Antibody swaps against NADH dehydrogenase [ubiquinone] 1 alpha subcomplex subunit 2

The starting design is an antibody Fv that sits across a helical face and neighboring strands of its target, NADH dehydrogenase [ubiquinone] 1 alpha subcomplex subunit 2. Structures and binding outcomes alike are predictions from a modeled interface, not measurements.

Target: MAAAVVRGLGSALAKNLREIRIHVCQTSAASKGTRDFVEQHYVDLKRANADFPILVRECSGVEARLWARYDLGKERSVSLDNMSVDQVAQSLHTLVQAKP

Starting design: VH: QVQLVQSGAEVKKPGASVKVSCKASGYDSSILVISWVRQAPGQGIEWMGWISLESGDTNYAQKVQGRVTMTTDRSTSTAYMDLRSLRSDDTAVYYCARSFRFRLEDGHILTSPQVWGQGTTVTVSS VL: DVVMTQSPLSLPVTLGQPASISCRSSQSLLDSDGDTRLNWFQQRPGQSPRRLIYKASNRASGVPDRFSGSGSGTDFTLKISRVEAEDVGFYYCMQNLQLPLTFGGGTKVEIK

Numbering is sequential along each chain. Antibody residues are marked HC (heavy chain) or LC (light chain), and unmarked residues are the target's.

HC Asp28 forms a salt bridge with Lys46 and, like HC Ser30, hydrogen-bonds to a target strand's backbone. HC Phe100 rests against Val38, Tyr42 and Val56, while charged LC side chains pair with Lys32, Arg35, Asp36 and Glu39. This design is the first reference. Each mutant is built on and compared with the current reference, and its swaps carry forward only if it replaces it.

1. What does HC R103K do? Prediction: binding is about the same. Arginine grazes Gln26, Thr27 and Glu58, and lysine grazes only Gln26 and Thr27. Keeping the charge at such a loose contact probably disturbs little.

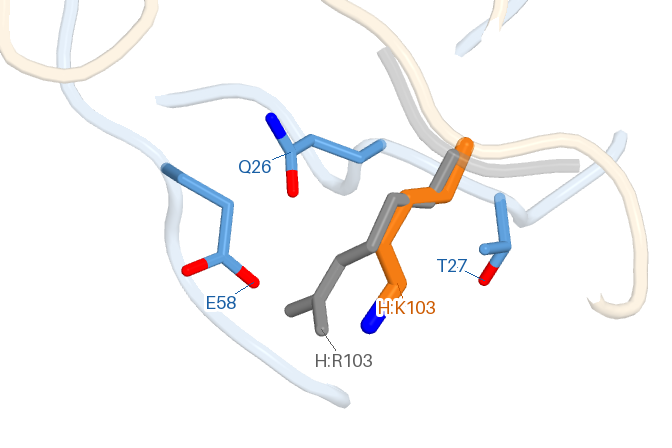
HC R103K beside Gln26, Thr27 and Glu58, with the old side chain gray, the new one orange and target residues blue. The close-ups each come from a single predicted structure, whose polar contacts are dashed; some don't hold up in repeat predictions, and the text doesn't count them.

2. How does HC Y27L fare? Prediction: the complex is about as stable as before. Neither tyrosine nor leucine keeps a steady hold on the target, which may be why the ring is dispensable.

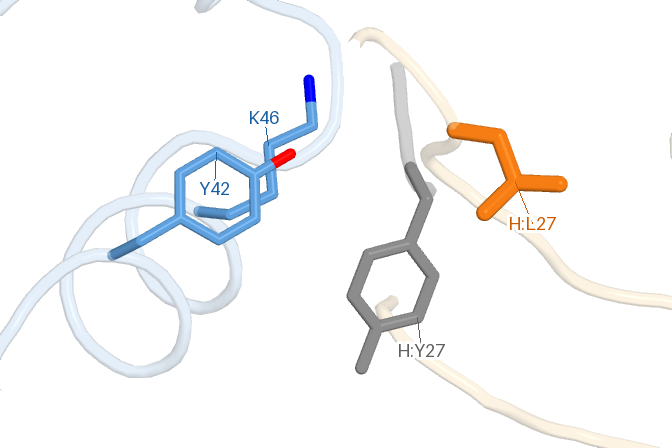
HC Y27L with Tyr42 and Lys46.

3. What follows from HC S30T+R103D+Q114G? Prediction: binding is weaker. HC Thr30 bonds to the backbone of Glu58 in place of Val56, and HC Asp103 gains a backbone bond to Gln26. HC Gly114 has no side chain to cover Val43, and HC Asp28 lets go of Ile54. The loss cannot be assigned to one swap.

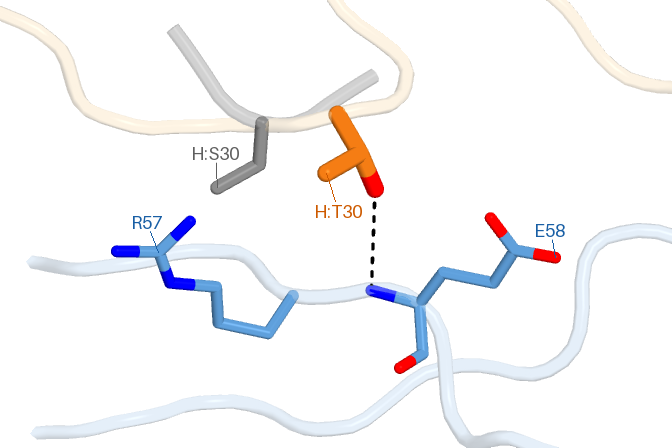
HC S30T with Arg57 and Glu58, the old binder laid onto the new pose.

4. And HC L104A + LC D35S? Prediction: the pair destabilizes the complex. Alanine gives up leucine's light contacts, while serine loses the salt bridge to Lys32, though it also removes a like charge near Asp36. The bridge from LC Asp33 to Arg35 goes too, so lost charge pairing is a plausible cause.

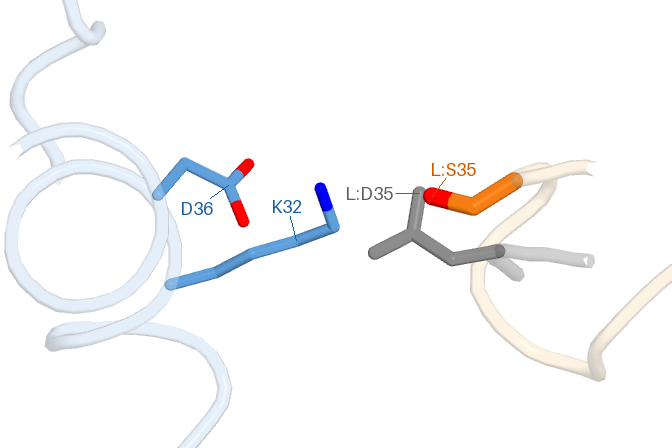
LC D35S with Lys32 and Asp36.

5. Where does HC F100M + LC D33S+K55R lead? Prediction: to weaker binding. Methionine keeps Val38 and Tyr42 but trades Val56 for Glu39, and serine cannot form a salt bridge with Arg35. LC Arg55 preserves the bridges to Asp36 and Glu39, making the other swaps likelier causes.

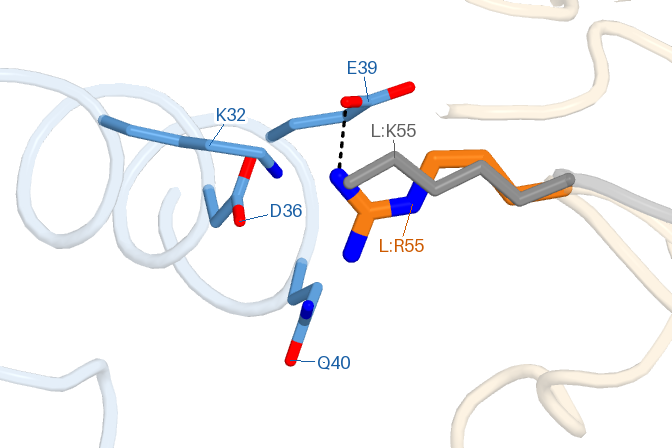
LC K55R with Lys32, Asp36, Glu39 and Gln40.

6. What about HC Y27L+F102R+H108I? Prediction: binding is essentially unchanged. HC Arg102 lies against Arg35 as phenylalanine does and adds salt bridges to Asp36 and Glu39, but repulsion from Arg35 may offset them. HC Leu27 only brushes Tyr42, and HC position 108 stays off the target.

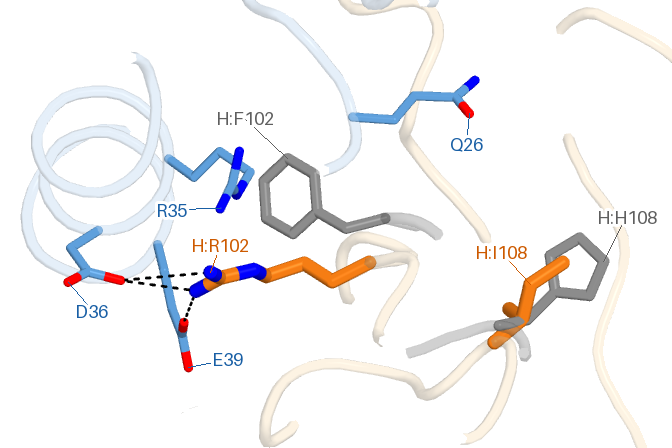
HC F102R+H108I with Gln26, Arg35, Asp36 and Glu39.

7. What comes of HC Y27L+R103K + LC A60S? Prediction: binding is stronger, and this mutant becomes the reference. HC Lys103 now settles against Gln26, HC Leu27 skims Tyr42 and Lys46, and LC position 60 makes no steady contact either way. Each HC swap is neutral alone, so the gain may come from serine or from the combination; the contacts do not settle which.

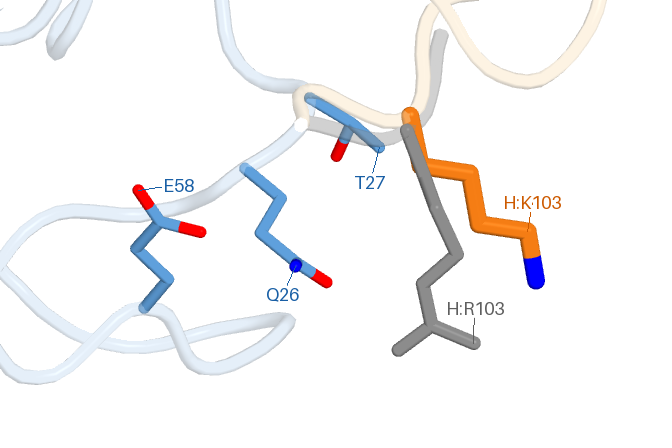
HC R103K with Gln26, Thr27 and Glu58.

8. How does the complex respond to HC G26W? Prediction: the swap stabilizes it, giving a new reference. Glycine scarcely reaches Lys46 and Ala50, whereas tryptophan lies against Tyr42 and Lys46. Its broad ring probably buries aromatic surface and the lysine's hydrocarbon stem.

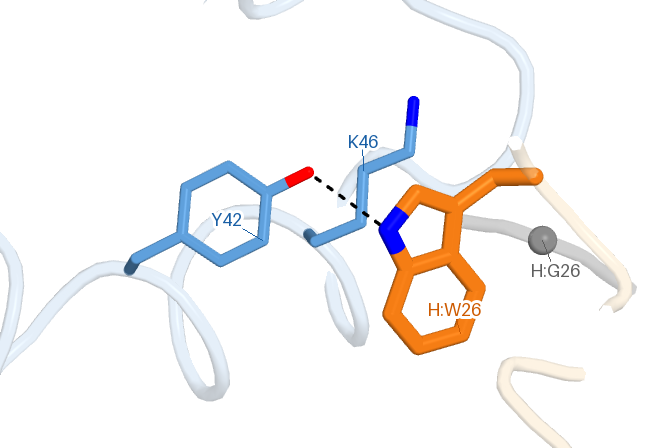
HC G26W with Tyr42 and Lys46, the old binder laid onto the new pose.

9. What does LC A56V do? Prediction: binding stays about level. Neither side chain engages the target, and a new contact between HC Phe102 and Gln26 brings no clear benefit.

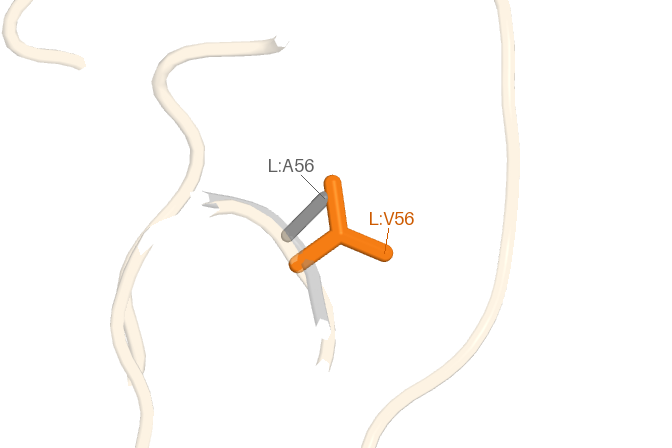
LC A56V, with no target residue near enough to draw.

10. How does HC K103I fare? Prediction: it destabilizes the complex. Lysine rests on Gln26 and shares a backbone hydrogen bond with it, while isoleucine only grazes Gln26 and Thr27. HC Arg101 also loses its backbone bond to Gln26, suggesting that a side chain branched close to the backbone unsettles this loop.

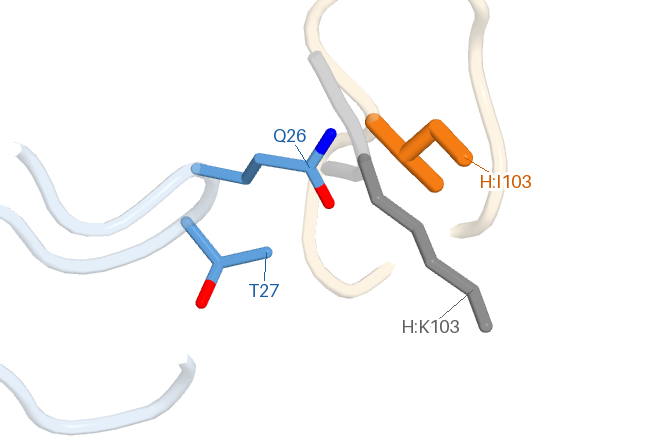
HC K103I with Gln26 and Thr27.

11. What follows from HC F100I+F102R+Q114I? Prediction: binding is weaker. HC Ile100 meets Glu39 in place of the Val38, Tyr42 and Val56 patch, and HC Arg102 sits by Arg35 with no compensating salt bridges this time. Either could hurt. HC Ile114 keeps Val43, although HC Val115 loses it.

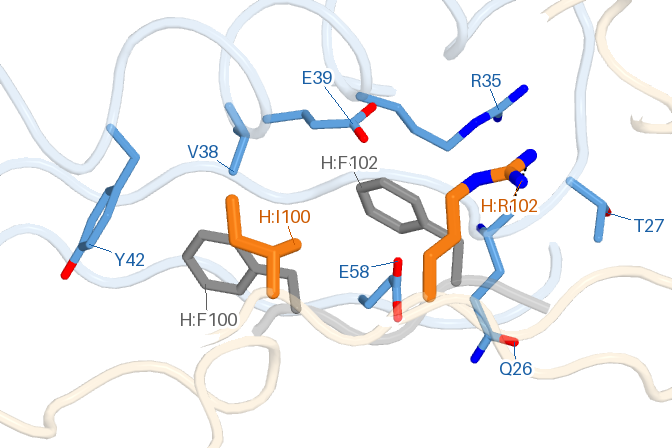
HC F100I+F102R with target residues including Arg35, Val38, Glu39 and Tyr42.

12. And HC D28W+K103Q? Prediction: these swaps destabilize the complex. Aspartate bonds to Tyr42 and the Ile54 backbone, pairs with Lys46 and nestles against Ile54 and Leu55; tryptophan does none of this. Glutamine keeps the backbone bond to Gln26 but not lysine's packing. The larger loss points toward HC position 28, without isolating it.

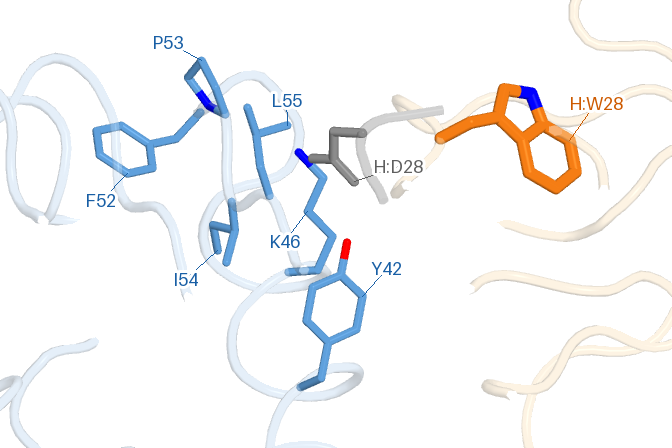
HC D28W with Tyr42, Lys46, Phe52, Pro53, Ile54 and Leu55.

13. Where does HC S30R+F100L+F102Y lead? Prediction: to weaker binding. HC Arg30 gives up serine's hydrogen bonds to Val56 and lies against the like-charged Arg57. HC Leu100 retains only Val38, and HC Tyr102 has a looser hold on Arg35 than phenylalanine. Any of these may contribute.

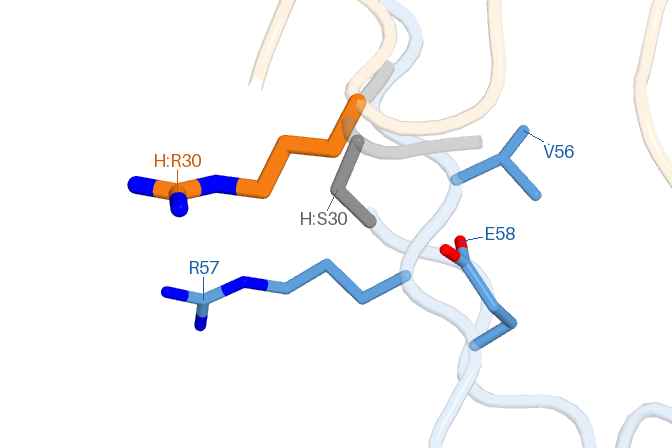
HC S30R with Val56, Arg57 and Glu58.

14. What about HC R98T + LC N58I? Prediction: the pair stabilizes the complex, and the mutant becomes the reference. Threonine drops arginine's contact with Tyr42, while isoleucine, like asparagine, only brushes Gln40. The contacts do not explain the gain, and neither swap can claim it alone.

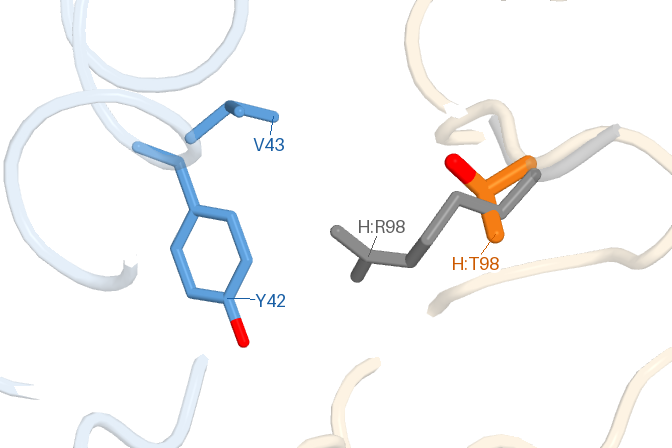
HC R98T with Tyr42 and Val43.

15. What comes of HC E105G? Prediction: binding is much the same. Neither glutamate nor glycine holds the target, so this charge seems to matter little.

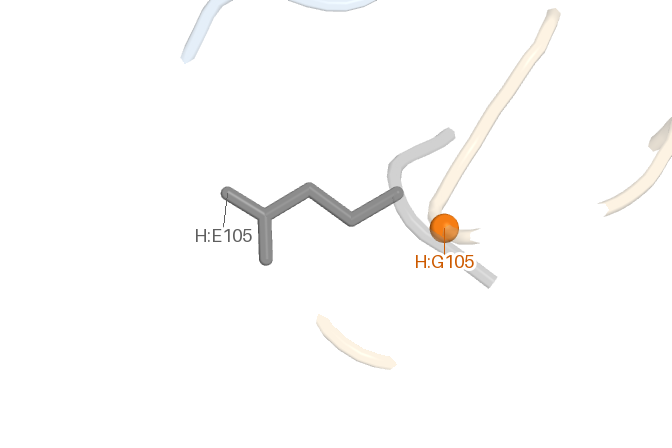
HC E105G, with no target residue near enough to draw.

16. How does the complex respond to HC W26G+L104R+H108I? Prediction: its stability is about unchanged. Glycine loses tryptophan's packing against Lys46, arginine replaces leucine's faint contacts with a like charge near Arg35, and HC position 108 remains out of contact. HC Asp28 gains contacts with Tyr42 and Lys46, which may compensate. The tryptophan's value thus appears to depend on its surroundings.

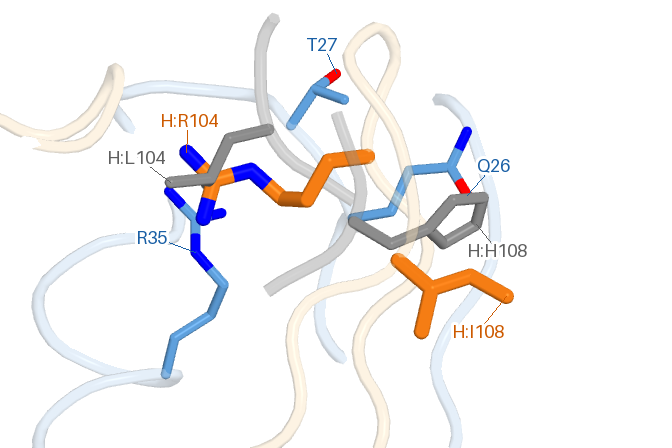
HC L104R+H108I with Gln26, Thr27 and Arg35.

17. What does HC L27Y+D28S do? Prediction: binding holds about steady. HC position 27 has no lasting contact either way. Serine loses aspartate's Lys46 salt bridge, Tyr42 bond and strand packing, yet keeps the hydrogen bond to the Ile54 backbone. Set beside mutant 12, this suggests that a small polar side chain matters more here than charge.

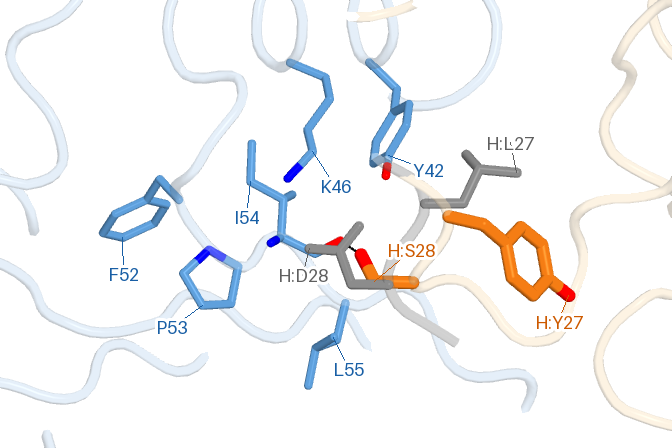
HC L27Y+D28S with Tyr42, Lys46, Phe52, Pro53, Ile54 and Leu55.

18. How does HC F102T + LC D35Q+Y54Q fare? Prediction: binding is weaker. Threonine loses the ring's contacts with Gln26 and Arg35, LC Gln35 lacks the salt bridge to Lys32, and LC Gln54 only skims Gln40, where tyrosine fits closely. LC Ser61 also loses its bond to Asp44. New hydrogen bonds elsewhere, to Tyr42 and Gln40, apparently fall short of repaying these losses.

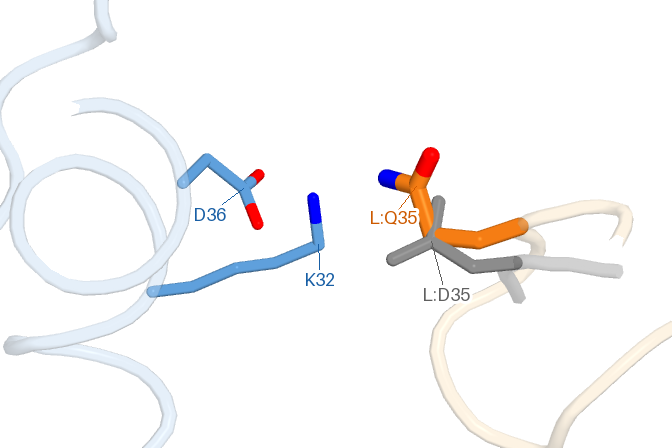
LC D35Q with Lys32 and Asp36.

The best design overall is mutant 14, carrying HC G26W+Y27L+R98T+R103K + LC N58I+A60S. Its predicted binding is far stronger than the starting design's, and its interface is modeled with confidence.

Final design: VH: QVQLVQSGAEVKKPGASVKVSCKASWLDSSILVISWVRQAPGQGIEWMGWISLESGDTNYAQKVQGRVTMTTDRSTSTAYMDLRSLRSDDTAVYYCATSFRFKLEDGHILTSPQVWGQGTTVTVSS VL: DVVMTQSPLSLPVTLGQPASISCRSSQSLLDSDGDTRLNWFQQRPGQSPRRLIYKASIRSSGVPDRFSGSGSGTDFTLKISRVEAEDVGFYYCMQNLQLPLTFGGGTKVEIK

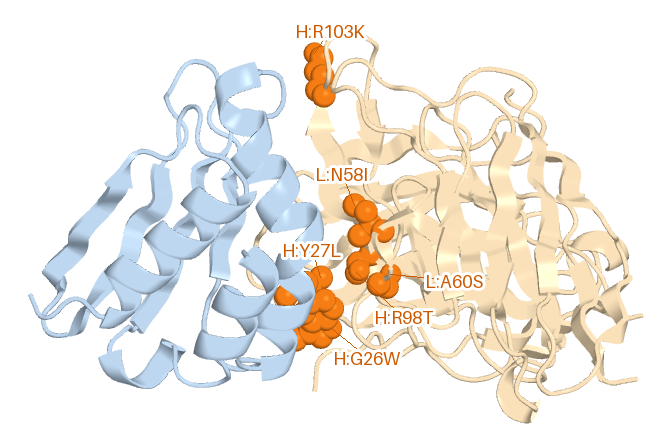
The whole final complex, with the target pale blue, the binder pale orange and side chains that differ from the start as orange spheres.

What, then, does this target want? Along the Ile54 to Val56 strand, the predictions favor small hydrogen-bonding side chains: aspartate or serine at HC position 28 and serine at HC position 30. Nearby, HC Trp26 can help by covering Lys46. Over Val38 and Tyr42 they favor HC Phe100, since every mutant replacing it has weaker predicted binding, though always alongside other swaps. By Gln26 and Arg35 they favor HC Phe102 and HC Lys103, with arginine tolerated at either in some settings, while HC Gln114 and HC Val115 cover Val43.

The target's charged helix is best met by opposite charges: LC Asp33 for Arg35, LC Asp35 for Lys32, LC Arg37 for Glu39, and LC Lys55 for Asp36 and Glu39. HC Leu27, HC Thr98, LC Ile58 and LC Ser60 arrive in favored combinations, but their separate roles are unresolved.

The predictions disfavor isoleucine at HC position 103. Less directly, from combined swaps, they argue against bulky residues at HC positions 28 and 30, against losing the ring at HC position 100, and against neutralizing LC Asp33 or LC Asp35.